Mutating a minibinder against a bacterial ArsR family transcriptional regulator

Target sequence: MLAHRVVEALGDPTRRAVWERLVRGPASVGELAAGLPVSRPAVSQHLRVLAAARLVAATPQGARRVYRATPDGVDALRAWLDDLQRFWDDALAAYARDPALQPDRPAEEPRDDP

Starting binder sequence: MSLEEIFAEKKKRFEEQAKEFGMSPEEFKRFLEERGLQPSKEEMQEEFGKEGVKLFYEMMFEDDSYFSQ

Co-folded model of the target and the binder:
């Protein structure tokens, strides 16, 4: 599932810092390593994990490779969170509709669902 | 969009639902767990793995930086 790759990828604080830098603008590996307390090989490893989660992508810019943040991973996480929220909303609506499950609520009128 | 911004919308809605039930967010979380009105921790671990569930609960139920867990 793409959404869980995103959450795992952003759980590491150093990897999240790499991603957040790219959210502010494109950068090469050298630029990322120069601006963060992370070696170039470590930056390359973080970028590979972030790319697998579709949080970043590289494009050639002449003789160099430039990384940038991409939306697909974030969109997948948002979609998953929306599905989870709908699950909660549906469960709570069913609970609220059943007067036998609500000992503290009056049960005198039915509730309409939107 | 930052990770915090993504979760902030869902956290705000959760807090509003807790208020509608007259509960703190922590009481409401326990209420949902006791009544089976949310995915189980096992179901969440199958979807996200242990690291993912840890991050999710910290973002949804704590307002601090997730570095503090």
């Amino acid at each position: 599932m793409l959404a869980h790759r995103v959450v795992e990828a952003l759980g590491d604080p150093t990897r999240r810092a790499v991603w957040e830098r790219l959210v502010r603008g494109p950068a090469s590996v050298g630029e990322l390593a120069a601006g963060l307390p992370v070696s170039r090989p470590a930056v390359s490893q973080h970028l590979r994990v972030l790319a697998a989660a579709r949080l970043v992508a590289a494009t050639p810019q002449g003789a160099r490779r430039v990384y940038r943040a991409t939306p697909d991973g974030v969109d997948a996480l948002r979609a998953w969170l929306d599905d989870l929220q709908r699950f909660w909303d549906d469960a709570l609506a069913a609970y609220a509709r059943d007067p036998a499950l609500q000992p503290d609520r009056p049960a005198e009128e039915p509730r309409d669902d939107p | 969009m930052s990770l915090e911004e993504i979760f902030a919308e869902k956290k705000k809605r959760f807090e509003e639902q807790a208020k509608e039930f007259g509960m703190s967010p922590e009481e409401f979380k326990r209420f949902l767990e006791e009544r089976g009105l949310q995915p189980s921790k096992e179901e969440m671990q199958e979807e996200f793995g242990k690291e993912g569930v840890k991050l999710f609960y910290e973002m949804m139920f704590e307002d601090d930086s997730y570095f503090s867990q």

Nothing here was measured: the structures and the effects on binding are all computed predictions.

Q38L+L55A changed loop residue Q38, which lay against target W88, and L55 in helix 4, which touched target V7. In a word, the predicted binding was worse. No reliable pose emerged, perhaps because alanine was too short to cover V7. The starting sequence remained the working design.

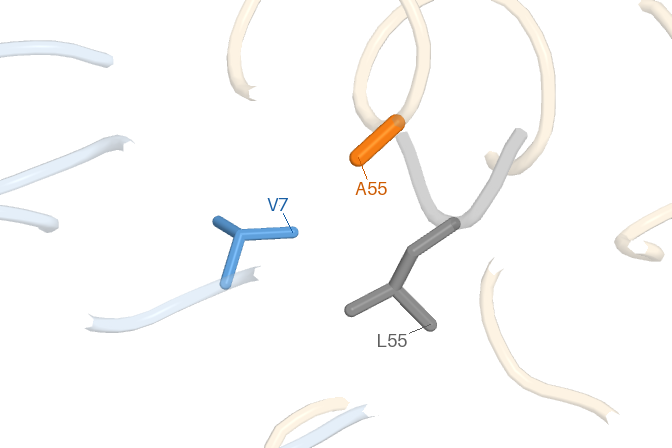
L55A beside target V7, with the old side chain gray, the new one orange and target residues blue. These views use one predicted model apiece and draw its polar contacts as dashes; the text counts only contacts that most of the models share.

K10L+R35N removed two positive charges. K10 in helix 1 lay along target L81 and D82 and formed a salt bridge with D82, while R35 in helix 2 hydrogen-bonded to target Y95. If adopted, this pair was expected to hold the target far more weakly. Its placement was uncertain, but leucine cannot pair with aspartate, and asparagine probably lacked arginine's reach.

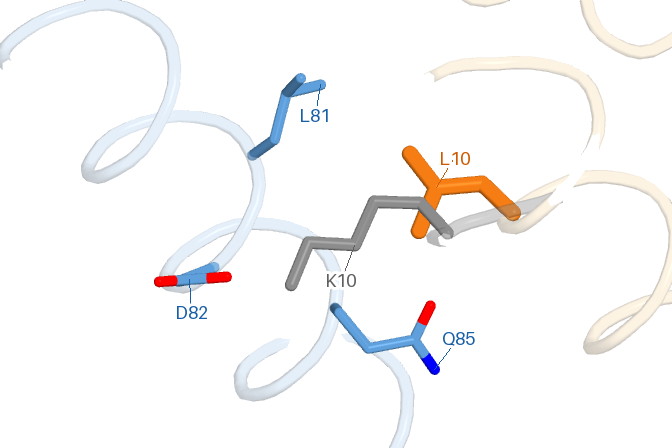
K10L with target L81, D82 and Q85.

R13E+G52L altered R13 in helix 1, which rested on target Q85 and paired with D89, and G52 in helix 4, which grazed target V7. Predicted affinity was severely compromised. There was no dependable complex to inspect, though glutamate would be expected to repel D89.

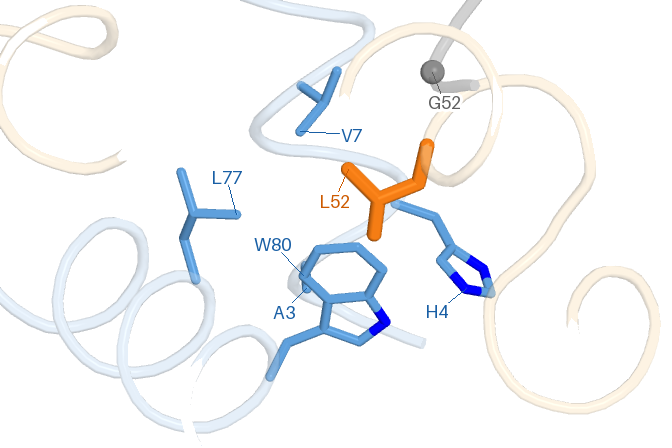
G52L with target A3, H4, V7, L77 and W80.

M1R+F31M replaced the binder's first residue, which brushed target W19 and R78, and F31 in helix 2, which sat against target Y95. Predicted affinity fell, and the model could not settle on a pose. Losing a ring-to-ring contact or putting a positive charge near R78 could have been responsible.

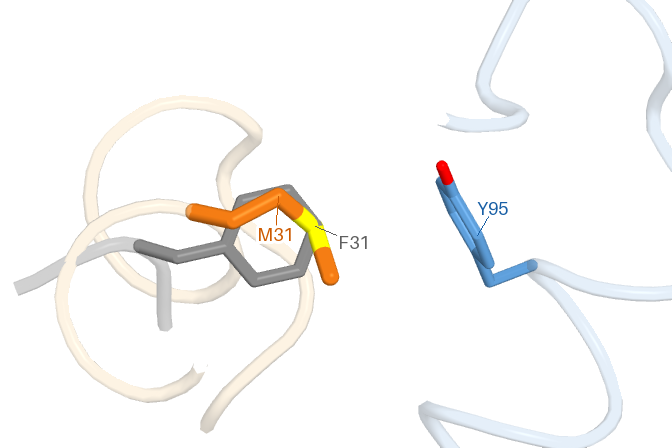
F31M beside target Y95.

R35M+F56M involved the hydrogen bond to target Y95 and F56 in helix 4, which nestled among target W80, L81 and L84. Next to the working design, this mutant was predicted to bind far worse, with no clear docking. Methionine probably replaced neither arginine's hydrogen bond nor phenylalanine's broad face.

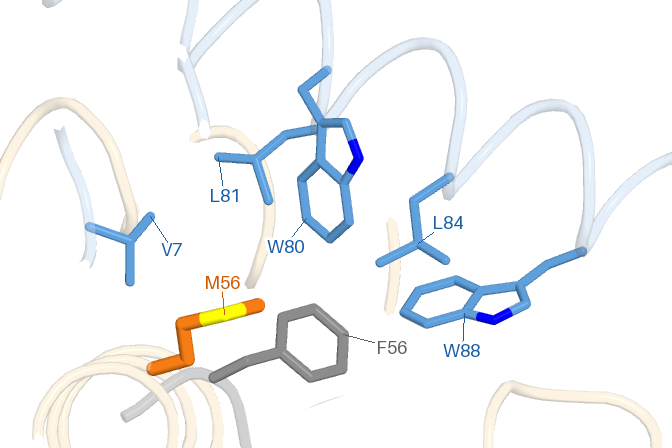
F56M with target V7, W80, L81, L84 and W88.

E47N+G52Y changed the glycine near target V7 along with E47 in helix 3, which leaned on target W80 and made a backbone hydrogen bond with H4. The computed effect on binding was unfavorable, and the pose was unresolved. Both large replacements for G52 had now appeared in losing pairs, so space there may have been tight.

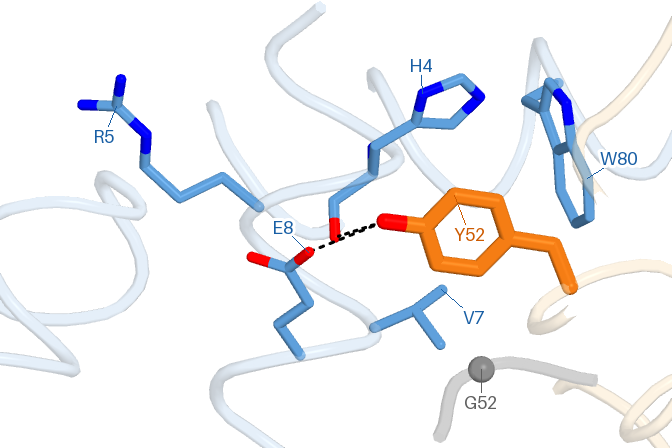
G52Y with target H4, R5, V7, E8 and W80.

E47F+F67Y changed the same glutamate, next to target H4 and W80, plus F67 in the binder's tail, which had no lasting target contact. I'd sum up the prediction as neutral. F47 kept the backbone bond to H4 but lost the W80 contact, Y67 stayed clear of the target, and binder K10 picked up target Q85. The charge at 47 seemed dispensable, since a backbone bond does not need it. Neither mutation was kept.

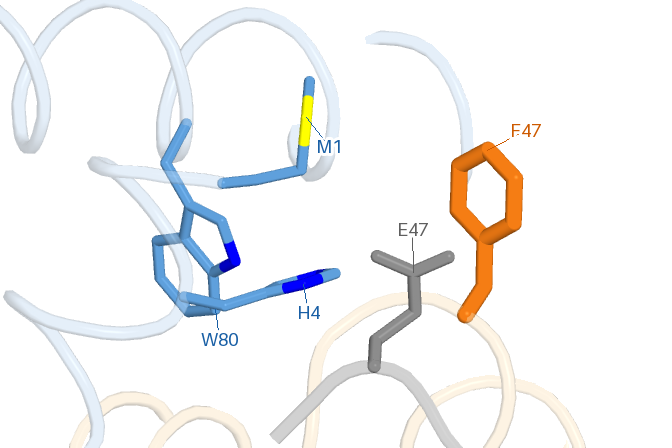
E47F with target M1, H4 and W80.

L3A+F14M affected two helix 1 residues: L3 touched target L10, and F14 touched target W88. This mutant was expected to grip the target much more weakly. No trustworthy arrangement came out, and the likeliest cost was lost hydrophobic surface at one or both sites.

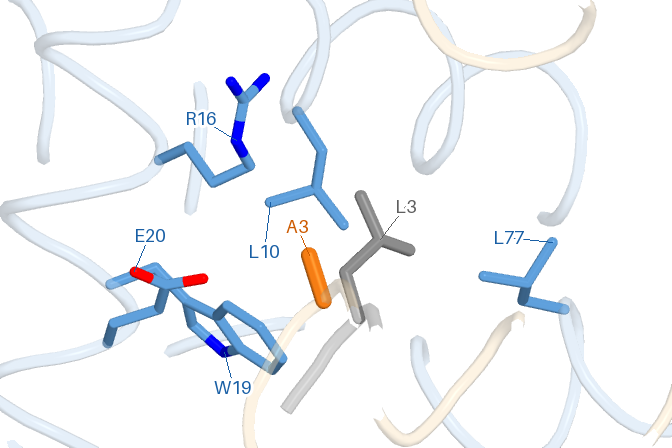
L3A with target L10, R16, W19, E20 and L77.

L32V+F67L changed L32 in helix 2, which pressed on target L92, and the noncontacting tail residue F67. Predicted affinity was essentially unaltered. V32 only skimmed L92, and L67 made no steady contact. Binder F21, L37 and P39 lost target L92, A91 and L84, respectively, while binder M44 and F48 gained L84 and K10 gained Q85. These shifts may have cancelled out, and the working design stayed as it was.

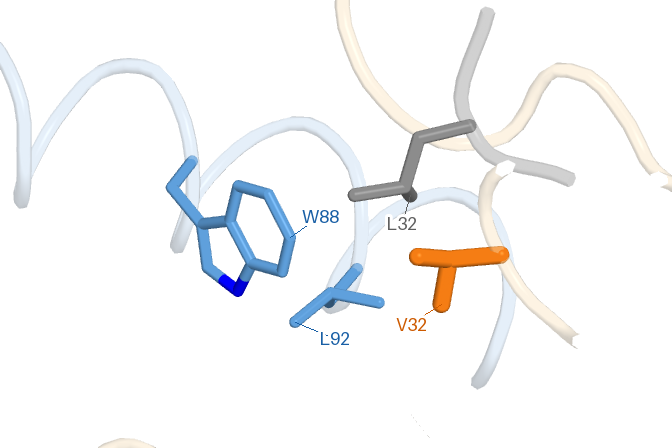
L32V with target W88 and L92.

I6T+K10L changed helix 1 where I6 lay on target L77 and R78 and K10 paired with target D82. Modelled affinity dropped, leaving the binding geometry in doubt. Besides the missing salt bridge, the smaller, more polar threonine probably suited L77 less well.

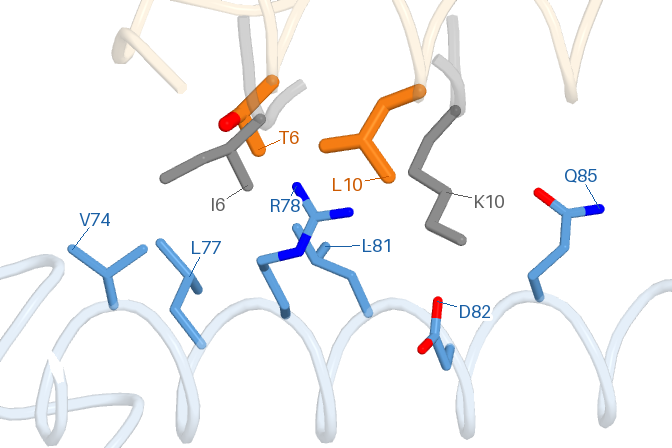
I6T+K10L laid onto the working design's pose, with target V74, L77, R78, L81, D82 and Q85.

R35A+Q38Y replaced the residues that met target Y95 and W88, respectively. The mutant was predicted to bind worse than the working design and could not be placed reliably. Alanine had no way to keep the Y95 hydrogen bond, and any ring stacking from tyrosine apparently did not compensate.

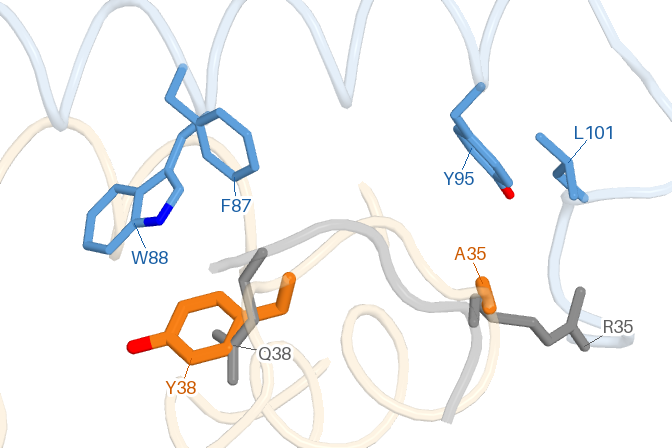
R35A+Q38Y with target F87, W88, Y95 and L101.

R13F+F56Y changed the partner of target D89 and the ring set among target W80, L81 and L84. The predicted effect was strongly unfavorable. Without a firm pose, I could only suspect the lost salt bridge, a hydroxyl pushed into a greasy patch, or both.

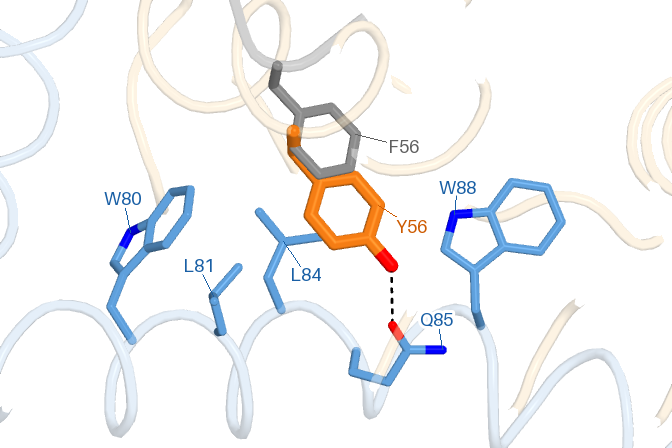
F56Y with target W80, L81, L84, Q85 and W88.

K10V+M44S replaced the lysine paired with target D82 and M44 in helix 3, which rested on target W80. The short verdict on predicted binding was worse, with no convincing complex. Like leucine, valine could not form the salt bridge, while serine offered W80 little surface.

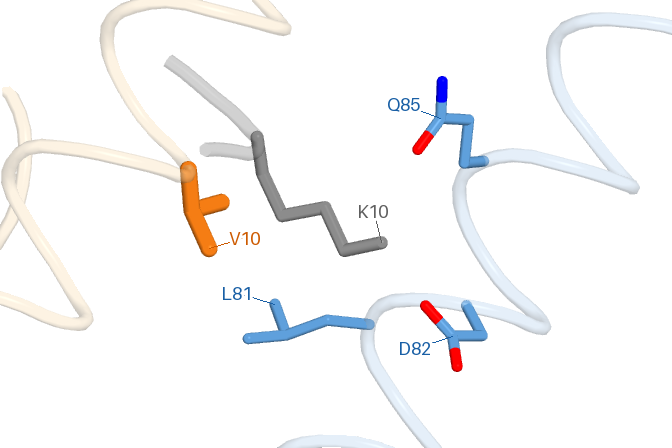
K10V with target L81, D82 and Q85.

Q38R+F56M altered the loop contact with target W88 and the helix 4 contact with target W80, L81 and L84. A weaker hold was expected from this pair, and its orientation was unclear. F56M had now lost with two different partners, suggesting that the ring mattered, although it was never tested alone.

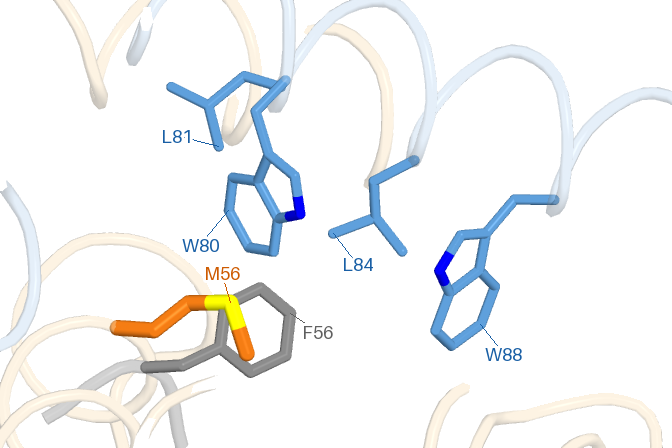
F56M with target W80, L81, L84 and W88.

Q17E+L32F changed Q17 in helix 1, which hydrogen-bonded to target D89, and the leucine against target L92. Computed affinity was compromised, and no pose stood out. Glutamate likely turned a hydrogen bond into charge repulsion, and phenylalanine may have crowded a site that had tolerated valine.

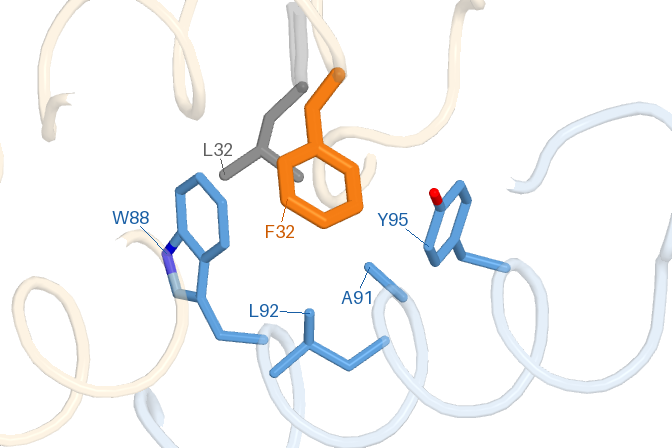
L32F with target W88, A91, L92 and Y95.

R35F+Y66H replaced the arginine bonded to target Y95 and tail residue Y66, which had no persistent target contact. Predicted affinity fell sharply, and the docking was indeterminate. With Y66 outside the interface, R35F was the likelier culprit, and every pair that removed this arginine had fared poorly.

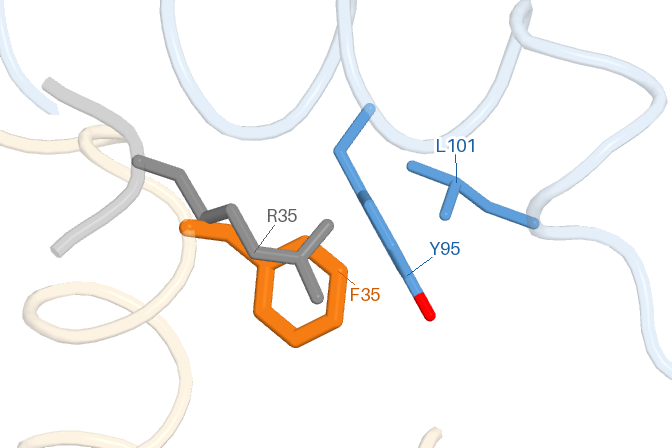
R35F with target Y95 and L101.

L3F+F48L changed the leucine on target L10 and F48 in helix 3, which touched target A3, H4, V7 and W80. Compared with the working design, this mutant was predicted to bind better. F3 kept L10, reached target R16 and made a backbone hydrogen bond with E20. L48 kept A3, V7 and W80, and now met H4 through a backbone hydrogen bond. Binder K10 gained a contact and Q17 a hydrogen bond with target Q85, and binder E47 reached target M1. The larger residue at 3 may have covered more surface while the smaller one at 48 let the backbone settle, but their contributions could not be separated. This became the working design.

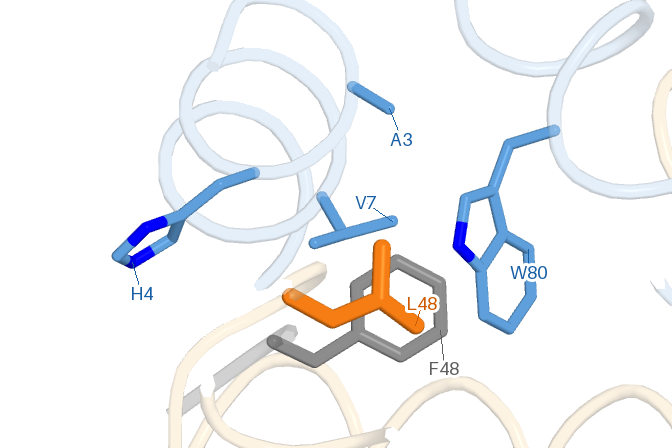
F48L with target A3, H4, V7 and W80.

K29R+E62G, made on top of L3F+F48L, changed K29 in helix 2 and E62 in the loop after helix 4, neither of which consistently touched the target. The computed effect on binding was highly favorable. The new residues made no steady contact either, although binder Q38 gained a hydrogen bond to target W88. The contacts did not explain so large a gain; an indirect effect on the binder's shape or charge was possible. Both mutations were kept.

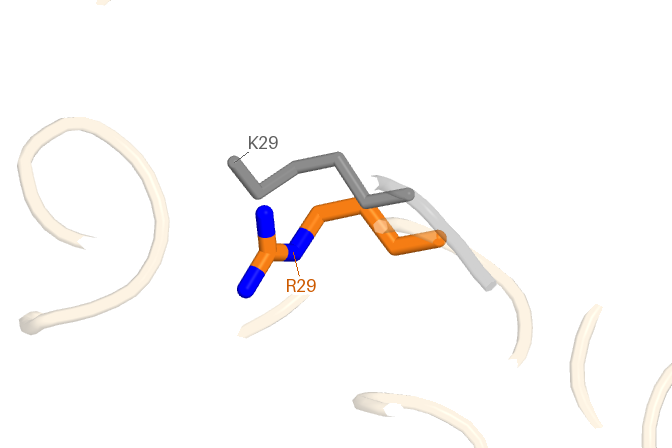
K29R, with no target residue close enough to be drawn.

The best design overall was therefore L3F+K29R+F48L+E62G, which had a confidently modelled interface and was predicted to bind far better than the start.

Final binder sequence: MSFEEIFAEKKKRFEEQAKEFGMSPEEFRRFLEERGLQPSKEEMQEELGKEGVKLFYEMMFGDDSYFSQ

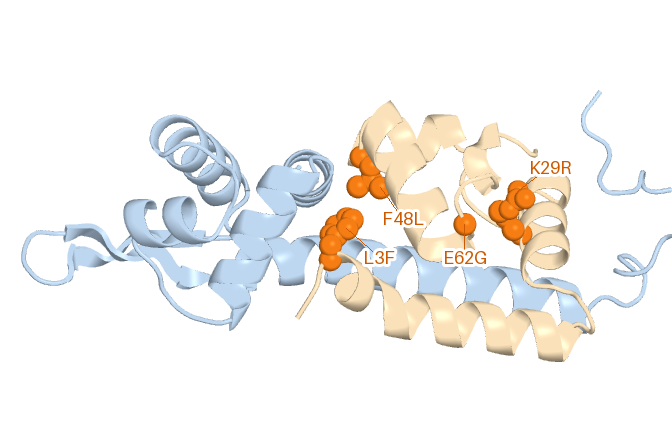
The final complex, with the target pale blue, the binder pale orange and the side chains that differ from the start as orange spheres.

The predictions favored broad hydrophobic coverage of the target helix running from V74 to Y95. Binder I6, F7, M44 and F56 covered the stretch around target L77, W80, L81 and L84; F14, M60 and F61 met W88; and F21, F28, F31 and L32 covered L92 and Y95. Toward the target's N-terminus, the preferred combination was an aromatic at binder position 3 and leucine at 48, with L55 retained against target V7.

They also favored long, positive side chains at binder 10 and 13 for target D82 and D89, glutamines at 17 and 38 for hydrogen bonds to Q85, D89 and W88, and arginine at 35 for Y95. Positions 47 and 67 tolerated some change, and 32 accepted valine. With the caveat that mutations always came in pairs, the predictions argued against acids facing D89, replacing K10, R13 or R35, bulk at 52, and giving up phenylalanine at 56.